Student: The target is an anti-sigma factor antagonist: MIIRTELEPSRRVVHLVGRFDAHEAPVFRDVVHPLLTAEFTVLHIDLAQVAFVDSTALSELVRLQKAARAVNGEVILVDVSDPVRVILEITELAPLFTIEQTSAESL

The starting nanobody, numbered sequentially, is: QLQLVESGGGLVQAGGSMRLSCAASGSISNAIMGWHRQAPGKQRELVAAIRGEKTAYDDSVKGRFTISRDNTKNTVYLQMNSLKVEDTAVYYCARFDLADGPYDYWGQGTQVTVSS

Predicted complex (target, then binder):
Amino acid sequence: MIIRTELEPSRRVVHLVGRFDAHEAPVFRDVVHPLLTAEFTVLHIDLAQVAFVDSTALSELVRLQKAARAVNGEVILVDVSDPVRVILEITELAPLFTIEQTSAESL
Amino acid sequence: QLQLVESGGGLVQAGGSMRLSCAASGSISNAIMGWHRQAPGKQRELVAAIRGEKTAYDDSVKGRFTISRDNTKNTVYLQMNSLKVEDTAVYYCARFDLADGPYDYWGQGTQVTVSS
């Protein structure tokens, strides 16, 4: 999995590309969790190019959301692919997140 | 260790139907079970999942595929109707386990080929 960060003065975006699984979870934690600070409490996680997640990856997203809420912020999941939406739905984890889609008109 | 064995794959004409089975070596009554597929040159992706009586489907199969389970036989099924050439893939049964870390379990896969 490739992790790319977009660190702008007004927002922080994490782009994930490839398979997000237990093998990738430590790198995700080490790169992404430090992006939450008292000054930057909202993270956008771009999932457009992630077609596979496992139970460990979901656990890391939940931990990240809890950390964000502890600083009065949130994790926003962006452009969730259909296979990942299915697992979020069956696990009942979708309500824990703000889920956004980049506008289709802006393709 | 939990073992998953898929069966029921094969060759089918477009518009036809096929039922896949996944036999588990242990109880699945409290598990999240799913069917994934992998087409040549593509990533493996979840197409249907079941947890208790709750089901969820990828939009590309919704209305055509039905996941079900028989807990007394420890078996998960995928009924596939109105099959399209695009449904051609290896289909994998999986158990997804949120509670105990990274122990997702996978079967060996069964080939489904849809001819026009």

Tutor: All structures here, and all verdicts on whether a swap strengthens, weakens or maintains binding, are computed rather than measured.

Student: What does the binder swap L98F do?

Tutor: Leu98, in CDR3, rests against the target's Ser55, Leu58 and Thr91. The variant ranks worse than the starting design, which remains the incumbent. No reliable binding arrangement emerges, so it is only an inference that the rigid ring fits this spot less well than leucine.

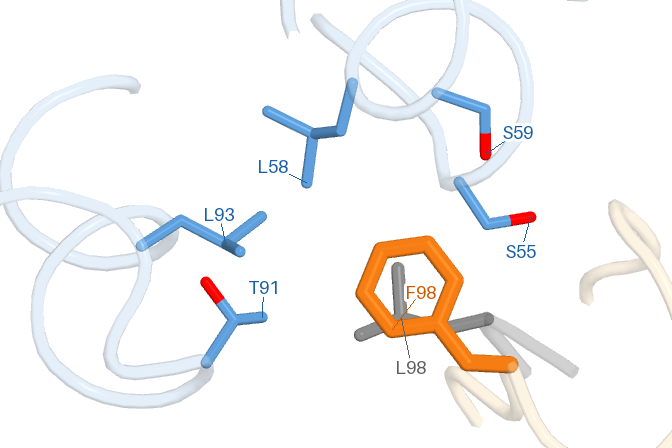
L98F near target Ser55, Leu58 and Thr91, with the old side chain in gray, the new one in orange and target residues in blue. These views use one predicted model apiece and draw its polar contacts as dashes; the text counts only contacts that most of the models share.

Student: And D104N, in the same loop?

Tutor: The binder's Asp104 lies close to another negative charge, the target's Asp54. With asparagine the design ranks far worse, and its placement is uncertain. Charge repulsion alone would suggest the opposite result, so the carboxylate may contribute something that outweighs it.

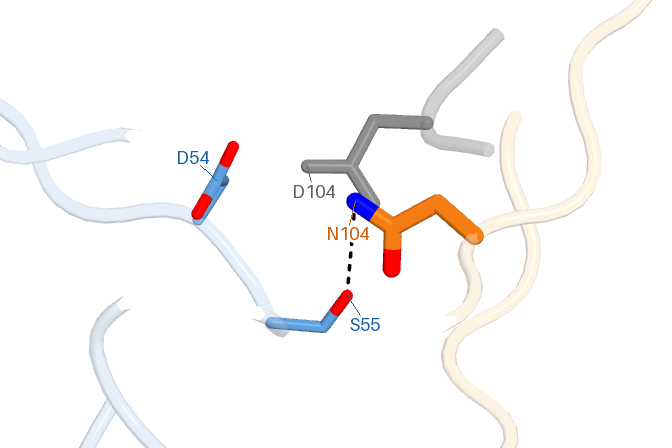
D104N beside target Asp54 and Ser55.

Student: What about D104Q?

Tutor: This replaces the same aspartate near target Asp54 with a longer neutral amide. It too ranks far worse, with no dependable pose. Since neither amide substitutes, the position seems to need aspartate's charge or its particular way of accepting hydrogen bonds.

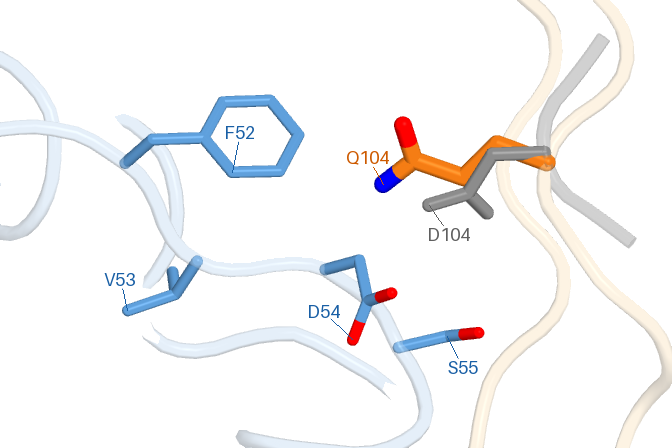
D104Q with target Phe52, Asp54 and Ser55.

Student: How does A56R fare?

Tutor: The binder's Ala56, in CDR2, touches target Ile90. Arginine ranks worse. Its contacts cannot be read with confidence, but a long, charged side chain may be awkward beside this hydrophobic part of the helix.

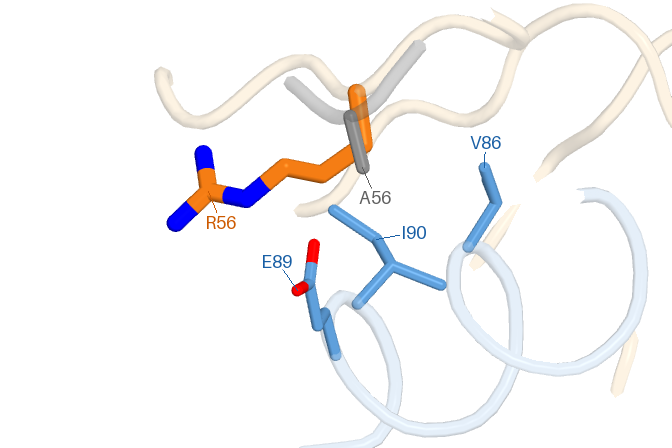
A56R near target Val86, Glu89 and Ile90.

Student: What happens with R51K?

Tutor: Arg51 of CDR2 leans on target Ile90 and donates a hydrogen bond to the backbone of target Thr91. The variant ranks about the same, so the incumbent stays. Lysine keeps the Ile90 contact without the hydrogen bond, which suggests that bond adds little.

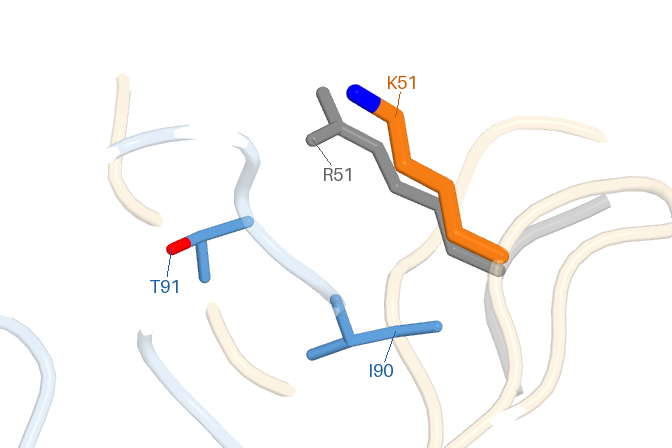
R51K alongside target Ile90 and Thr91.

Student: And D58Y?

Tutor: Asp58 of CDR2 sits against the target's Asp82, although both are negative. Tyrosine ranks worse and gives no trustworthy complex. Perhaps accommodating the large ring costs more than removing the repulsion saves.

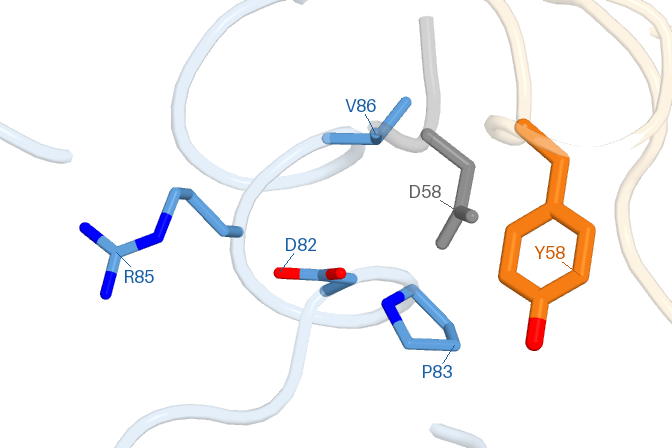
D58Y with target Asp82, Pro83, Arg85 and Val86.

Student: What does A56P do?

Tutor: It replaces the binder's alanine next to target Ile90. This variant ranks better and becomes the incumbent. Proline reaches target Val86 and Glu89 as well as Ile90, so its compact ring plausibly fills space along the helix while stiffening the binder's backbone.

Contacts also shift elsewhere. Binder Gln43 now touches target Gly18 and hydrogen-bonds to the backbone of target Gln49 and Ala51. Meanwhile, binder Arg51 and Asp97 lose their respective hydrogen bonds to target Thr91 and Ser55, and binder Lys54 leaves Ile90. Some of the gain may therefore reflect a resettling of the whole interface.

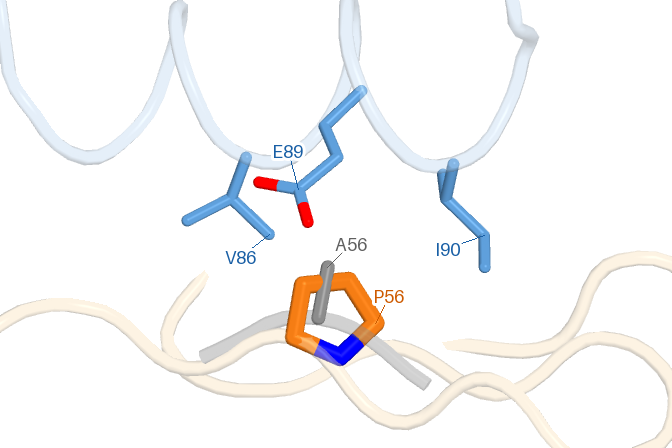
A56P near target Val86, Glu89 and Ile90.

Student: With Pro56 in the binder, what about F96H?

Tutor: Phe96 of CDR3 contacts target Ile87. Histidine ranks better, so the incumbent now carries A56P and F96H. The new ring still meets Ile87, and the contacts do not explain the gain. A smaller, more polar ring may simply suit the space.

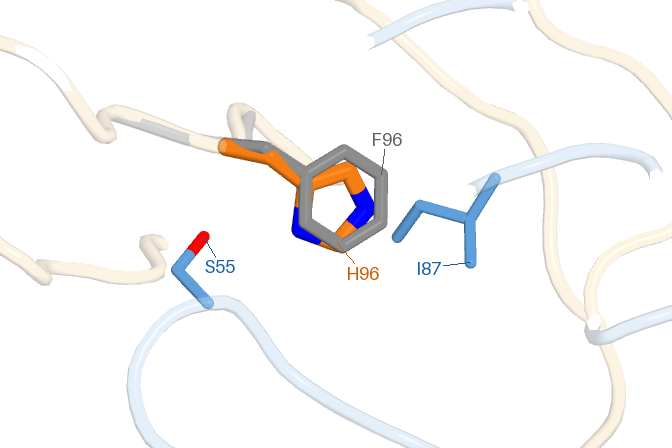
F96H with target Ser55 and Ile87.

Student: How does D58Y behave on this background?

Tutor: Binder Asp58 now touches target Pro83 as well as the like-charged Asp82. Here the swap ranks far worse, again without a reliable pose. Two backgrounds agree in favoring aspartate, though they cannot separate the effect of size from that of charge.

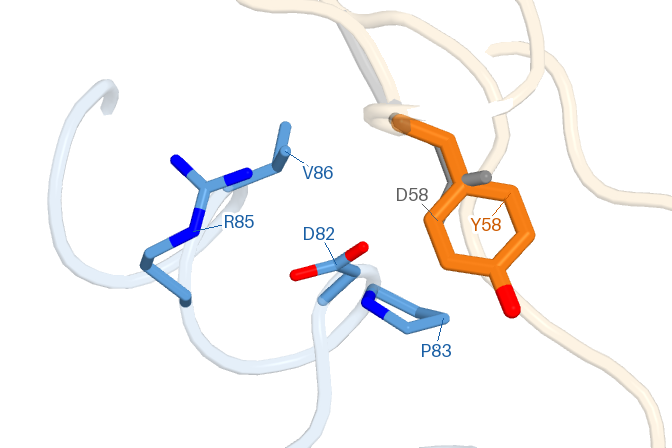
D58Y beside target Asp82, Pro83, Arg85 and Val86.

Student: And its neighbor, with Y57F?

Tutor: The binder's Tyr57 hydrogen-bonds to target Arg85 through its own backbone. The ranking is essentially unchanged, and the swap is not kept. Phenylalanine preserves that bond, as expected for an interaction that does not use the side-chain hydroxyl.

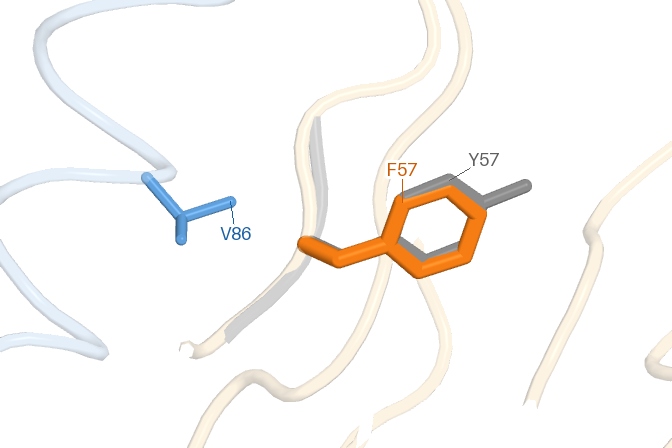
Y57F near target Val86.

Student: What does L98F do in this incumbent?

Tutor: Binder Leu98 now nestles among target Ser55, Leu58, Thr91 and Leu93. The variant ranks far worse. Phenylalanine retains the other contacts but loses Leu93, suggesting that a flat ring matches this patch less closely than a branched chain.

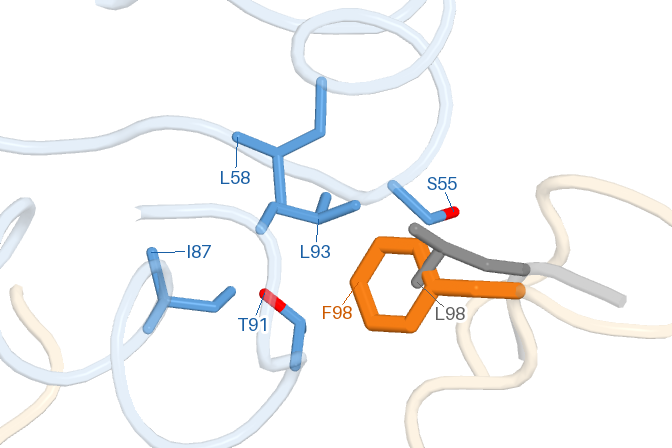
L98F among target Ser55, Leu58, Thr91 and Leu93.

Student: What about a smaller residue there, L98S?

Tutor: This removes the same leucine from target Ser55, Leu58, Thr91 and Leu93. Serine also ranks far worse, and the binder cannot be placed with confidence. It is probably too short and polar to cover the target's leucines, so both shape and hydrophobicity appear to matter.

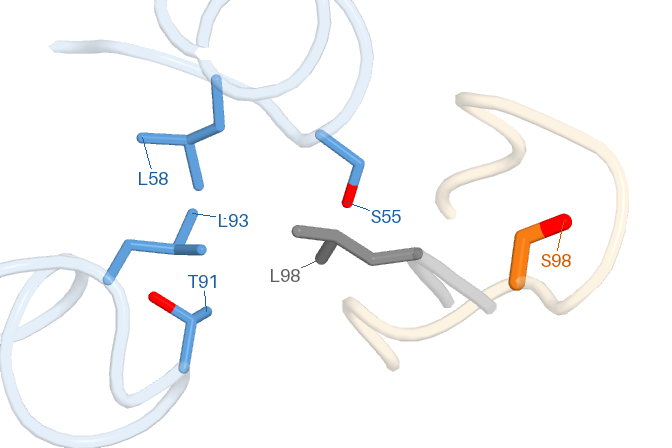
L98S laid onto the incumbent's pose, with target Ser55, Leu58, Thr91 and Leu93.

Student: How does H96I compare?

Tutor: Binder His96 lies against target Ile87. The isoleucine variant ranks far worse. It still touches Ile87, but binder Pro102 loses contact with target Ser55 and Ser59, and binder Asp104 no longer rests on target Asp54. Branching close to the backbone may reshape CDR3 in a way that neither histidine nor phenylalanine does.

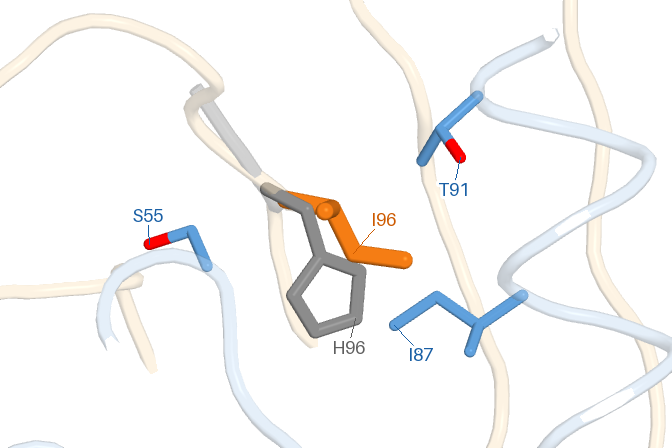
H96I with target Ser55, Ile87 and Thr91.

Student: What happens with P102G?

Tutor: Pro102 of CDR3 sits against target Ser55, Thr56 and Ser59. Glycine ranks better and joins A56P and F96H in the incumbent. In place of that packing, its backbone forms a hydrogen bond to Thr56. Glycine has the backbone NH and flexibility that proline lacks, and either could help the loop make this bond.

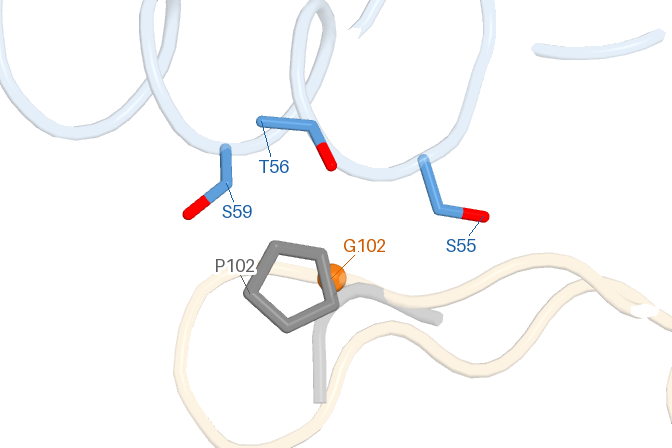
P102G beside target Ser55, Thr56 and Ser59.

Student: And P56L, back in CDR2?

Tutor: In the incumbent, Pro56 touches target Val86 and Ile90. With leucine, the design ranks far worse. The new side chain meets target Glu89 and Ile90 but misses Val86, while binder Lys54 trades its salt bridge with target Glu92 for contact with Ile90. Together with the arginine result, this suggests that longer side chains disturb how CDR2 sits on the helix.

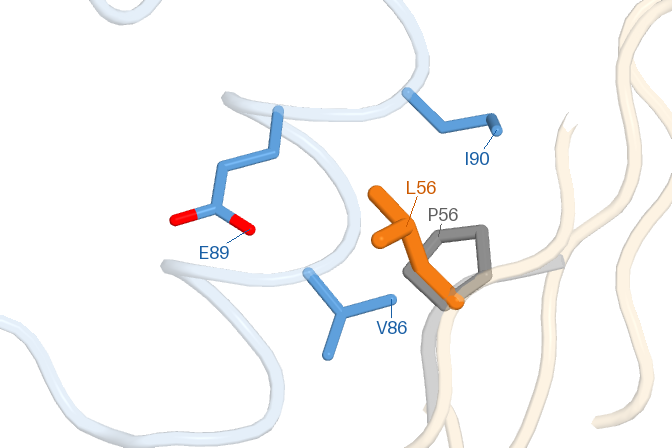
P56L near target Val86, Glu89 and Ile90.

Student: What does G101T do?

Tutor: Gly101 of CDR3 only grazes target Ser55, Thr56 and Ser59. Threonine ranks worse, even though its backbone gains a hydrogen bond to Ser59. One possible reason is that the loop prefers a conformation easier for glycine to adopt, and the added bond does not repay the strain.

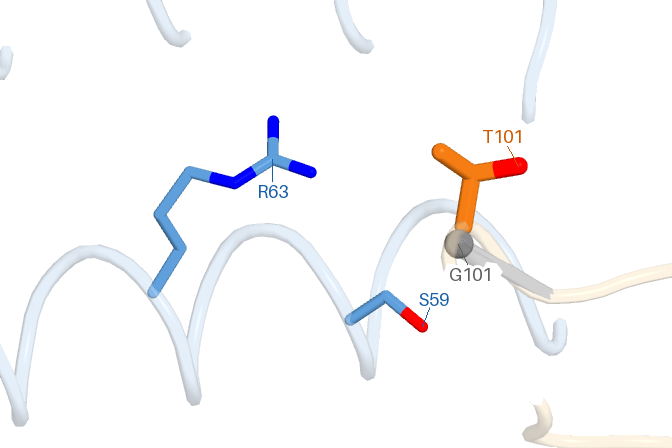
G101T with target Ser59 and Arg63.

Student: How about G102L?

Tutor: Binder Gly102 makes the backbone hydrogen bond to target Thr56. This variant ranks far worse and has no well-defined pose. Leucine also has a backbone NH, so glycine's advantage over both leucine and proline probably involves its small size or conformational freedom.

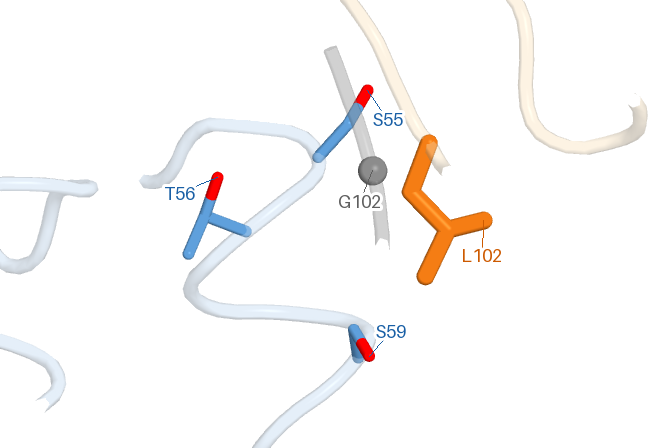
G102L beside target Ser55, Thr56 and Ser59.

Student: What is the effect of I50V?

Tutor: Ile50 of CDR2 makes only glancing contact with target Ile90. The variant ranks about level with the incumbent, which is retained. Valine is similarly peripheral, so shortening this side chain likely changes little at the interface.

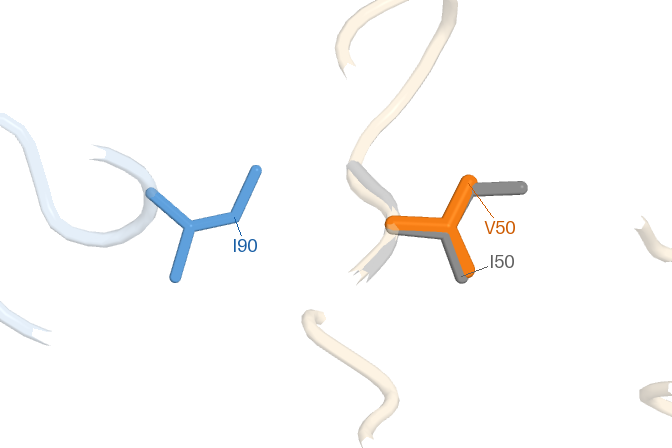
I50V near target Ile90.

Student: And L98F, now that the binder has Gly102?

Tutor: Binder Leu98 still contacts target Ser55, Leu58, Thr91 and Leu93. Phenylalanine ranks worse. It picks up target Ile87 but again gives up Leu93. Leucine is preferred on every background tested, which supports the inference that its shape suits this patch.

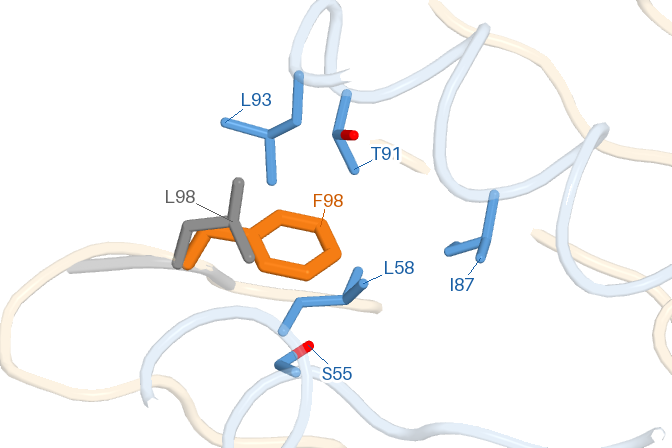
L98F among target Ser55, Leu58, Ile87, Thr91 and Leu93.

Student: Which design ranks best overall?

Tutor: The incumbent carrying A56P, F96H and P102G ranks far better than the start, and its interface is predicted with confidence. Its sequence is: QLQLVESGGGLVQAGGSMRLSCAASGSISNAIMGWHRQAPGKQRELVAAIRGEKTPYDDSVKGRFTISRDNTKNTVYLQMNSLKVEDTAVYYCARHDLADGGYDYWGQGTQVTVSS

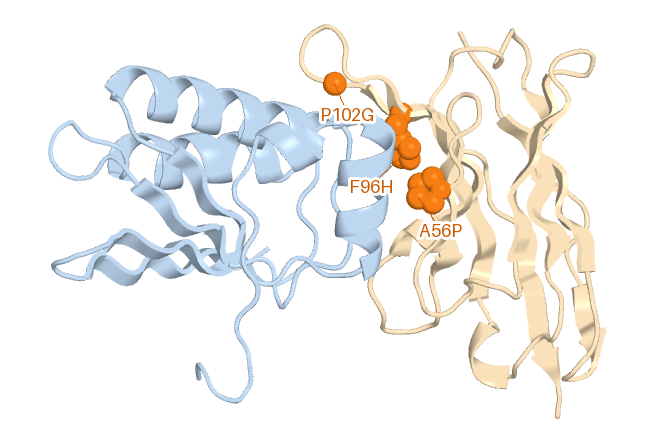
The whole final complex, with the target in pale blue, the binder in pale orange and side chains that differ from the start as orange spheres.

Student: So what does this target want from a binder?

Tutor: The predictions favor closely fitted side chains along the target's hydrophobic helix face of Val86, Ile87 and Ile90. On the binder, that means a compact proline at 56 and a histidine ring at 96. Binder position 98 favors leucine, which spans target Ser55, Leu58, Thr91 and Leu93.

At the target's polar stretch around Ser55 and Thr56, they favor glycines at binder positions 101 and 102 and aspartate at 104. In the final model, that aspartate hydrogen-bonds to both the side chain and backbone of target Ser55, which may explain its value despite the nearby Asp54.

The binder's framework also contributes in the model. Its His36 and Trp106 meet target Phe52, its Leu46 covers target Val86 and Ile87, and its Gln43 bonds to a target loop's backbone, though no swap tests these positions. Conservative swaps at binder positions 50, 51 and 57 make little difference.

In the binder, the predictions argue against long side chains at 56, isoleucine at 96, phenylalanine or serine at 98, and added bulk at 101 or 102. They also caution against replacing its Asp58 or Asp104 merely because a like charge lies nearby, since every such swap tried ranks below the aspartate.